Scientist: The target is methyltransferase type 12 from Paracoccaceae.

Target sequence: MSKDFFLFLRQTMRSPSGVGAVAPSGRALGRAMASHIDLDNGPVVEIGSGTGAITRQIMAAAIKPEQLSLFEMNPEFCTRLKLKFNGVTVHNKKAQDMSNYWQGELGAVISGLPLLNMPVPVQHEIASSVFCALKPGAPMIQFTYGPKPPLDEQVRDELGLVYTKAERIWFNLPPATVYLFRKS

Starting minibinder sequence: MSREERIREELSRRLNIRVAELQTIIERYPDAPDVETKKELRDFYKEMAERLKKGKVKLSVALGLFEKIRIETGDPVASDIIVDNIDILQ

Predicted starting complex, target first:
């Protein structure tokens, strides 16, 4: 995966017109991820919100600001997220802390975190907190550029998680795949 | 010197510093699980630094690519670049 990812980046960097580099902020990807939120199933959390690219698409799907909470570890991103998304709660906290706020209550969790690049124990801590906070049957929505589900198999087995490979988003550079994780 | 030229020179400088840092990490920890990612990142940053300095890549394109790197790898230099230049990215 990292070879293909960097090959794409180098080809875009070298492109005379810059076509594809601005395959824009992942709008198609963000819309696809947001489309899996059941707005009537309770509060929603985004983890790893960063610049708010996915957040913007969640808000475009007509979620009420009070229904959405963001977890972002970078305090400068948090400041900008608060300014940009009035009424949305922003926590400058680790994703692992979300189960201190909700237990069996969330309708969805959307992840912008590069989970497969994290140590397996960290993936386990994050996924454990996510599925503690989610309602039974509610999804963790994650994407990847790679060919495999974006959560380590050992973590999935230990937590009893199943996944659905939802959409592949071809108008994203590189193409990305949306996965839905649920507790079985 | 224009504002864009100043940004390009600053970004090129920051990237060359990161290239040296990554080279040291790669040499010290050649068996690390993420060493291949670090090698790819070093090579990408080295070429990007040169292209930014020479004006052979649009600034908006470069920032878009740094955003993808931040999201995919979590590299702290890509994160810092995006934080410092978020207004241009939008």
């Amino acid at each position: 995966m990292s070879k293909d990812f960097f090959l794409f980046l180098r080809q875009t960097m070298r492109s005379p017109s810059g076509v594809g580099a601005v395959a824009p902020s992942g709008r198609a990807l963000g819309r696809a991820m947001a489309s899996h939120i059941d707005l009537d199933n309770g509060p929603v959390v985004e983890i790893g919100s960063g610049t708010g690219a996915i957040t913007r698409q969640i808000m475009a799907a007509a979620i009420k600001p009070e229904q959405l909470s963001l977890f972002e570890m970078n305090p400068e991103f948090c400041t900008r997220l608060k300014l940009k998304f009035n009424g949305v709660t922003v926590h400058n906290k680790k994703a692992q802390d979300m189960s201190n706020y909700w237990q069996g209550e969330l309708g969805a969790v959307i992840s912008g975190l590069p989970l497969l690049n994290m140590p397996v124990p960290v993936q386990h801590e994050i996924a454990s907190s996510v599925f503690c906070a989610l309602k039974p049957g509610a999804p963790m929505i994650q994407f990847t550029y790679g060919p495999k589900p974006p959560l380590d198999e050992q973590v999935r087995d230990e937590l009893g998680l199943v996944y659905t490979k939802a959409e592949r988003i071809w108008f994203n550079l590189p193409p990305a795949t949306v996965y839905l994780f649920r507790k079985s | 010197m224009s504002r864009e030229e100043r940004i390009r020179e600053e970004l090129s400088r920051r990237l060359n510093i990161r290239v040296a840092e990554l080279q040291t990490i790669i040499e010290r920890y050649p068996d690390a699980p993420d060493v291949e990612t670090k090698k790819e990142l070093r090579d990408f940053y080295k070429e990007m630094a040169e292209r930014l300095k020479k004006g052979k890549v649009k600034l908006s394109v470069a920032l878009g690519l740094f955003e993808k790197i931040r999201i995919e790898t979590g590299d702290p230099v890509a994160s810092d670049i995006i934080v410092d230049n978020i207004d241009i990215l939008q």

Every structure and binding outcome we discuss is a computational prediction, not a measurement.

For the first step, does binding get worse or better with V61H/V83M?

Colleague: Worse, the predictions say, so the starting design stays as the baseline. The binder's Val61 rests against the target's Ala21, and its Val83 against the target's Glu76 and Phe77. With both substitutions, the binder cannot be placed reliably. The larger side chains may not fit, but neither can be blamed alone.

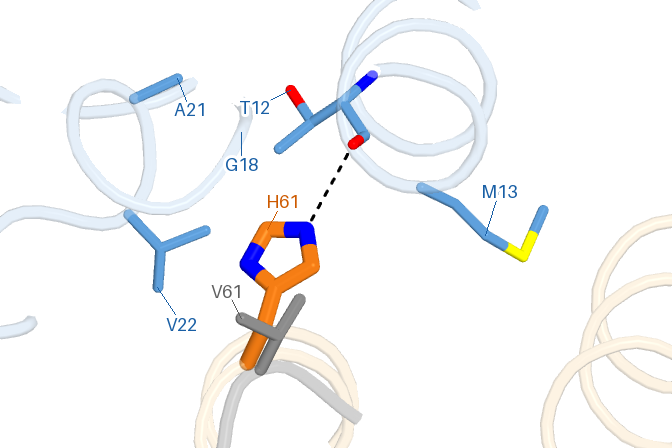
V61H near target Thr12, Met13, Gly18, Ala21 and Val22, with the old side chain gray, the new one orange and target residues blue. Here and below, any dashes link polar atoms that lie close in one sampled model; only those that persist from model to model count as bonds in the text.

Scientist: Does R51K/E67D make this a weaker binder?

Colleague: Not weaker, just equivalent in the predictions, and the pair is not kept. Binder Lys51 still lies against the target's Met13 and Arg14, but lacks arginine's hydrogen bond to the Met13 backbone. The shorter binder Asp67 hardly reaches target Thr51, to which glutamate makes a hydrogen bond. Neither bond seems essential here.

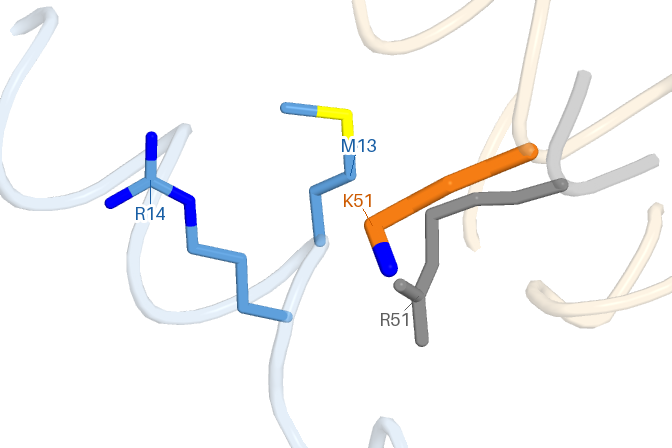
R51K beside target Met13 and Arg14.

Scientist: What is the consequence of F44W/E67M for target engagement?

Colleague: Much weaker predicted engagement, so the baseline stands. Binder Phe44 nestles among the target's Leu9, Arg10 and Met13, while binder Glu67 hydrogen-bonds to target Thr51. Tryptophan may be too bulky, and methionine is a poor hydrogen-bond partner, but the variant has no dependable pose from which to judge either idea.

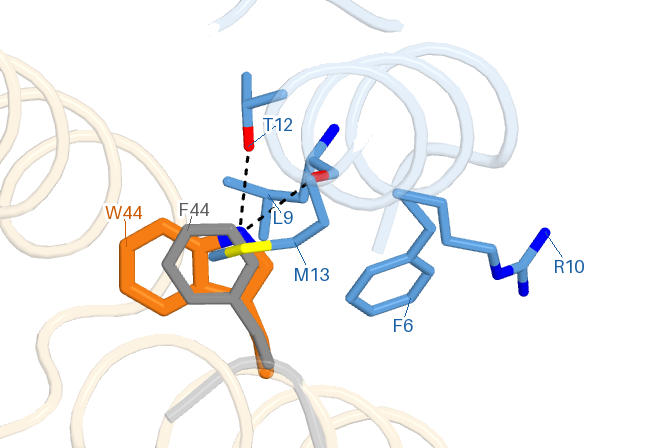
F44W among target Phe6, Leu9, Arg10, Thr12 and Met13.

Scientist: How does I82V fare compared with the baseline?

Colleague: About equally, as modelled, and isoleucine stays. Either side chain, on the binder's fourth helix, meets target Phe77, so one less carbon seems tolerable. Binder Thr37 also picks up target Phe6, and binder Gln90 hydrogen-bonds to target Arg80, without a net benefit.

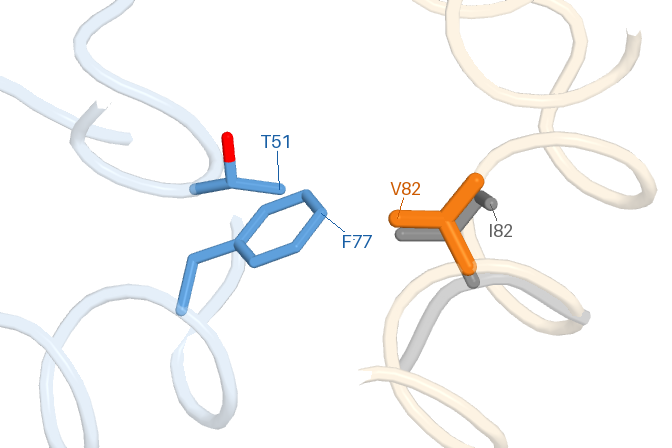
I82V near target Thr51 and Phe77.

Scientist: Does binding get worse or better with E9Q/E72A?

Colleague: Better, by prediction, and this becomes the baseline. Binder position 9, in the first helix, has no lasting contact with the target in either form. Binder Ala72, like the glutamate before it, touches the target's Phe5 and Tyr145 and hydrogen-bonds through its backbone to target Asn117. Removing a charge beside aromatic rings may help, though this step cannot separate the two substitutions.

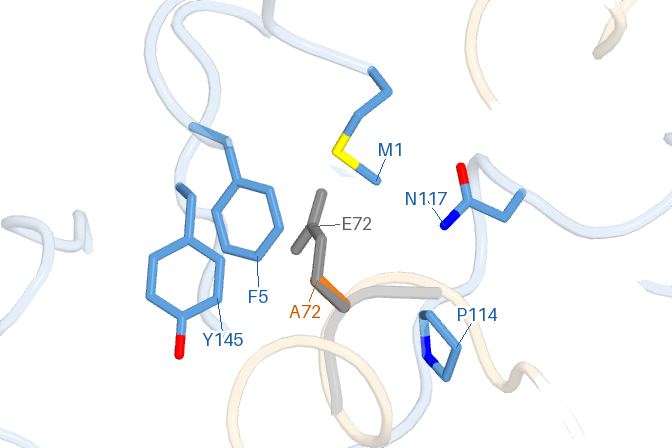
E72A among target Met1, Phe5, Pro114, Asn117 and Tyr145.

Scientist: I wonder whether I71M makes it a weaker binder.

Colleague: Not weaker; it is predicted to be stronger, in fact, and is carried forward. Both residues reach from the binder's third helix to target Phe143, so the contacts alone don't explain the gain. Methionine is unbranched and flexible, and may settle against the ring more comfortably than isoleucine.

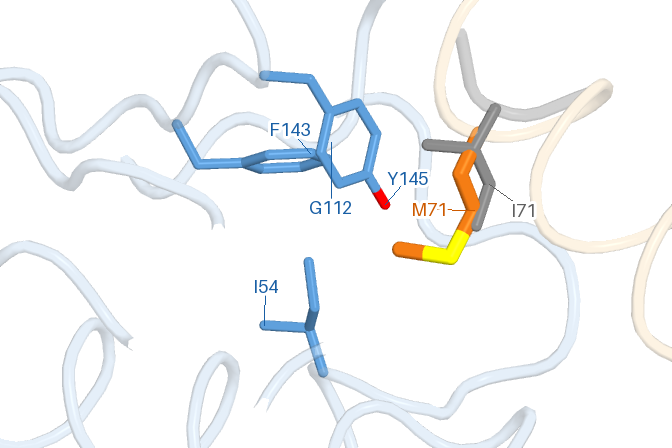
I71M near target Ile54, Gly112, Phe143 and Tyr145.

Scientist: What do you expect R70K to do to engagement?

Colleague: Computed engagement is far weaker, so arginine stays. Both binder side chains are positive and both lie against target Phe77, which leaves the size of the loss unexplained. One possibility is that arginine's flat guanidinium group suits an aromatic face better than lysine's compact amine.

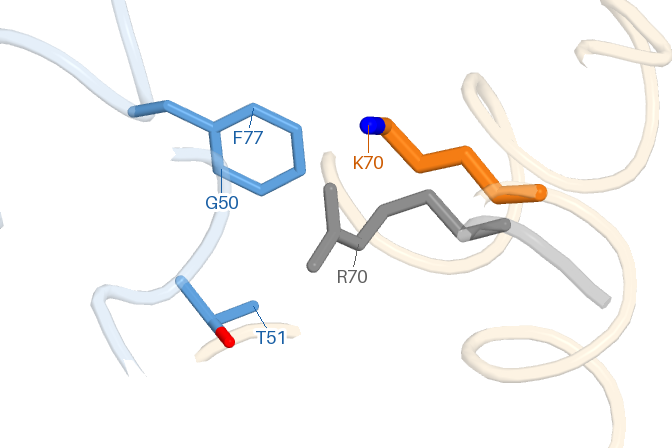
R70K near target Gly50, Thr51 and Phe77.

Scientist: How does A72E compare with the baseline?

Colleague: It fares worse in the predictions, and alanine is retained. Glutamate keeps the contacts with the target's Phe5, Tyr145 and Asn117 but loses the one with Met1. Binder Thr37 also leaves the target's Met1 and Phe6, and binder Asp84 comes near the similarly charged target Glu76. Because binder Gln9 is still present, this reversal suggests that alanine matters in its own right.

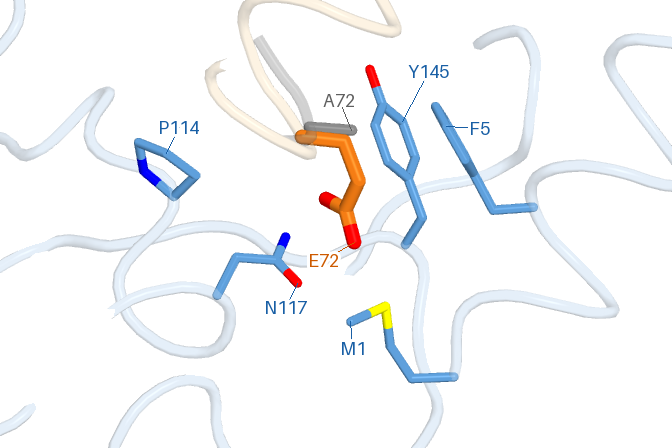
A72E among target Met1, Phe5, Pro114, Asn117 and Tyr145.

Scientist: Is binding worse or better with E40I?

Colleague: Worse, as computed, so it is dropped. Glu40, on the binder's second helix, leans on target Phe6 and forms a salt bridge with target Arg10. Isoleucine touches both but cannot pair with the charge. Hydrophobic contact apparently does not replace that bridge, although contacts shift elsewhere too.

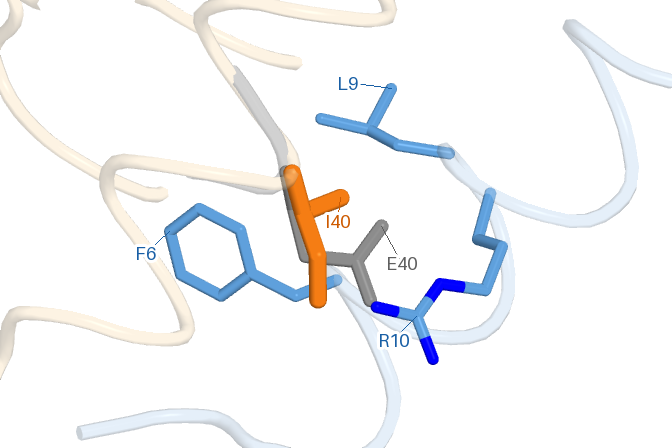
E40I near target Phe6, Leu9 and Arg10, with the old binder laid onto the new pose.

Scientist: Would V61N make it a weaker binder?

Colleague: Not weaker, just comparable by prediction, and valine stays. Binder Val61 touches the target's Gly18 and Ala21, whereas asparagine keeps only Ala21. The site seems to accept a polar side chain of similar size.

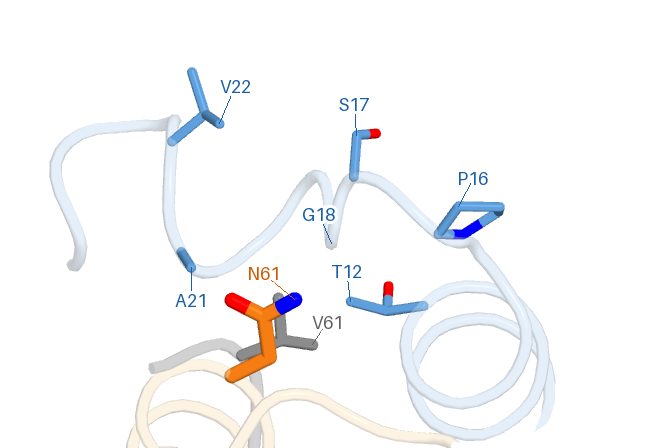
V61N near target Thr12, Pro16, Ser17, Gly18, Ala21 and Val22.

Scientist: Predict the consequence of L89R for engagement.

Colleague: Weaker engagement is expected, so the baseline is unchanged. Leu89, on the binder's fourth helix, sits against target Pro24, while arginine finds no consistent partner. A hydrogen bond appears between binder Lys68 and target Ser25, but seemingly does not make up for losing nonpolar contact with the proline ring.

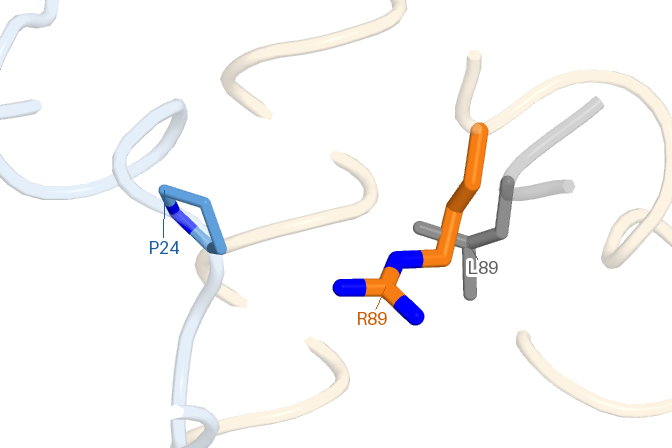
L89R beside target Pro24.

Scientist: How does F44H fare against the baseline?

Colleague: About equally, in the models, and it is not adopted. Binder His44 holds on to the target's Leu9 and Met13 but no longer meets Arg10. A smaller, more polar ring appears adequate here.

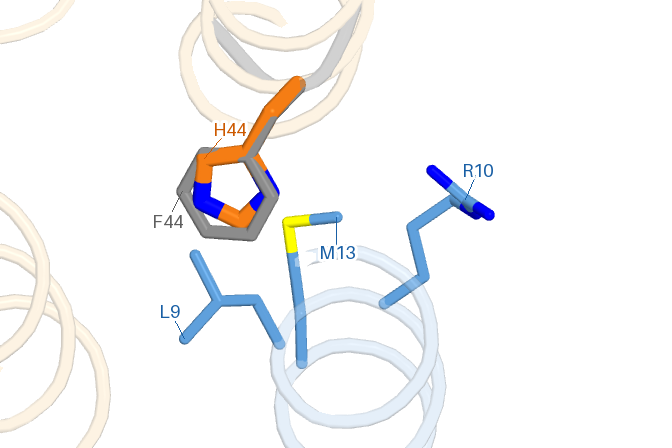
F44H against target Leu9, Arg10 and Met13.

Scientist: Can you tell me whether binding gets worse or better with S79E?

Colleague: Better, according to the predictions, making this the new baseline. Binder Ser79 only grazes target Phe77. The longer glutamate lies against both Phe77 and Asn74 of the target and hydrogen-bonds to Asn74. It also approaches the target's own Glu72, but the added contacts plausibly outweigh that repulsion.

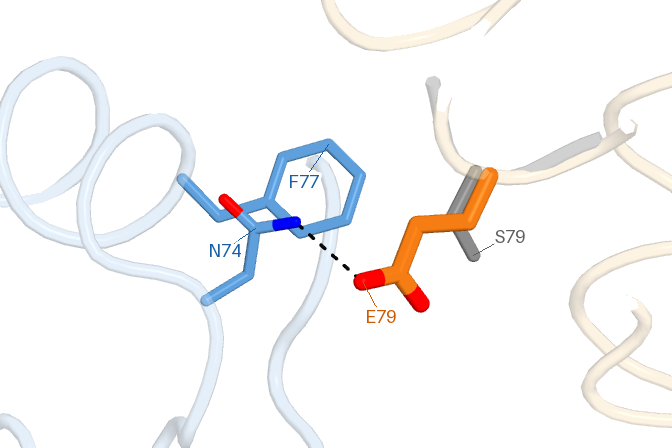
S79E beside target Asn74 and Phe77.

Scientist: Does E40V/V57E give a weaker binder?

Colleague: Yes, a weaker one by prediction, and neither substitution is kept. Binder Val40 loses the salt bridge to target Arg10 and scarcely reaches target Phe6. In a binder loop, Glu57 gives up valine's faint contact with target Met13. The bridge from binder Glu47 to target Arg14 also disappears. The result echoes E40I, though V57E may share the responsibility.

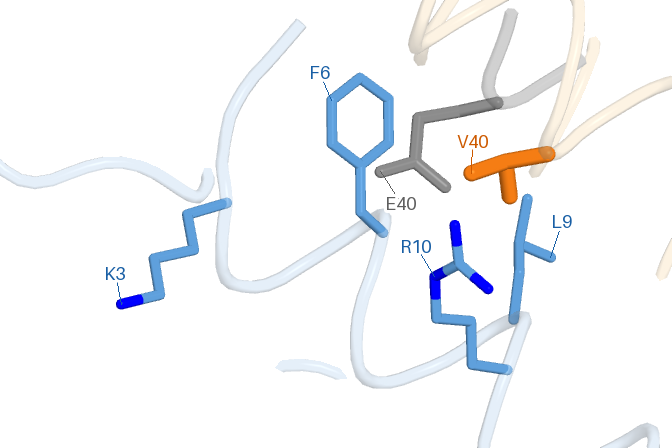
E40V near target Lys3, Phe6, Leu9 and Arg10.

Scientist: What follows from R51T for target engagement?

Colleague: Probably no change, going by the models, so arginine remains. The binder's threonine keeps contact with target Met13 but not with target Arg14. Together with the earlier lysine variant, this suggests that the position needs neither a long side chain nor a positive charge.

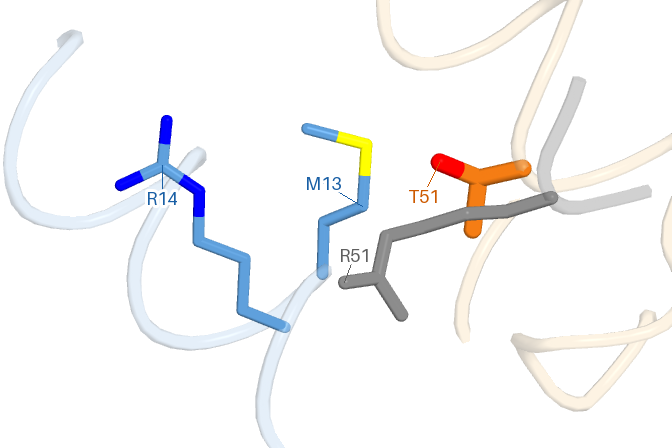
R51T beside target Met13 and Arg14.

Scientist: How does F44Y fare relative to the baseline?

Colleague: Its predicted binding is worse, so phenylalanine stays. Tyrosine meets the same target residues, Leu9, Arg10 and Met13. Binder Glu47 loses its packing against target Arg14, but that also happens with R51T at no apparent cost. Since histidine is tolerated, the trouble may be the hydroxyl's extra reach more than its polarity.

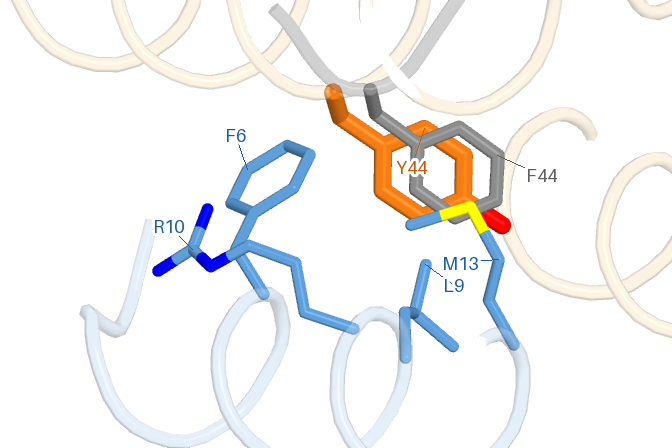
F44Y among target Phe6, Leu9, Arg10 and Met13.

Scientist: Does S60K make binding worse or better?

Colleague: Most likely neither, as computed, and the baseline holds. On the binder's third helix, serine and lysine alike only brush target Val22, so the added charge seems to have little to interact with.

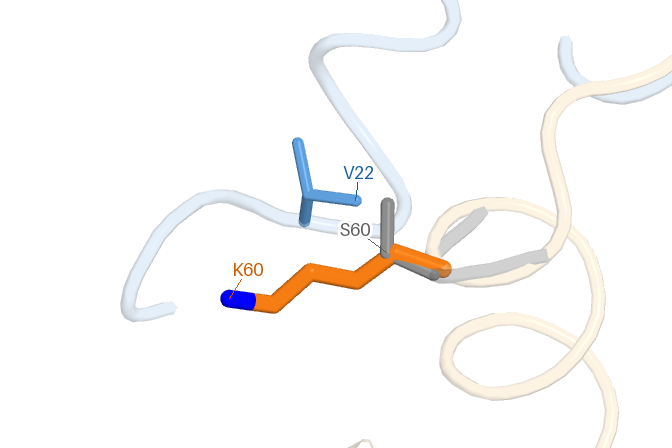
S60K beside target Val22.

Scientist: Which design comes out best overall?

Colleague: The one carrying E9Q/I71M/E72A/S79E. It is predicted to bind far better than the starting design, and its interface is modelled with confidence.

Its sequence is: MSREERIRQELSRRLNIRVAELQTIIERYPDAPDVETKKELRDFYKEMAERLKKGKVKLSVALGLFEKIRMATGDPVAEDIIVDNIDILQ

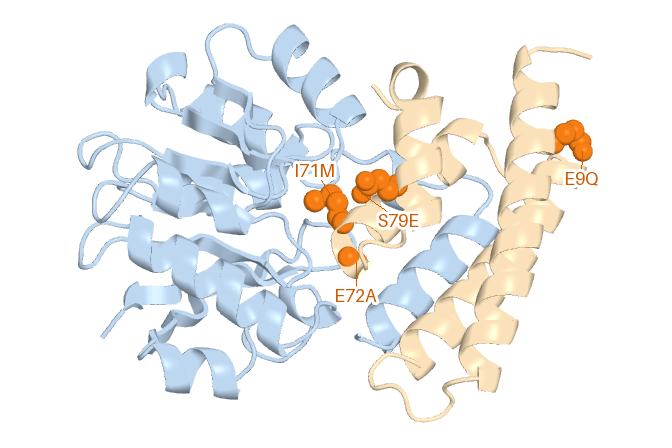
The whole final complex, with the target pale blue, the binder pale orange and the side chains that differ from the start as orange spheres.

Scientist: What does this target want from a binder?

Colleague: The predictions favor nonpolar cover for the target helix bearing Phe5, Phe6, Leu9 and Met13, supplied by the binder's Leu41, Phe44, Met48, Leu65 and Ile69. Of these, only position 44 is varied, and it appears to suit a ring no larger than phenylalanine. Alongside, the binder's acidic Glu40 and Glu47 pair with the target's Arg10 and Arg14.

On the binder's third helix, they favor arginine at 70 against target Phe77, methionine at 71 against target Phe143, and a small, neutral alanine at 72 beside the target's Phe5 and Tyr145. On the fourth, they favor glutamate at 79 reaching target Asn74 and leucine at 89 on target Pro24. Binder positions 51, 60, 61 and 82 each accept at least one alternative, without gain.

The predictions argue against trading the binder's Glu40 for a hydrophobic residue, enlarging its Phe44, or placing glutamate at 72 or arginine at 89. They weigh especially heavily against lysine at 70, even though it preserves the charge.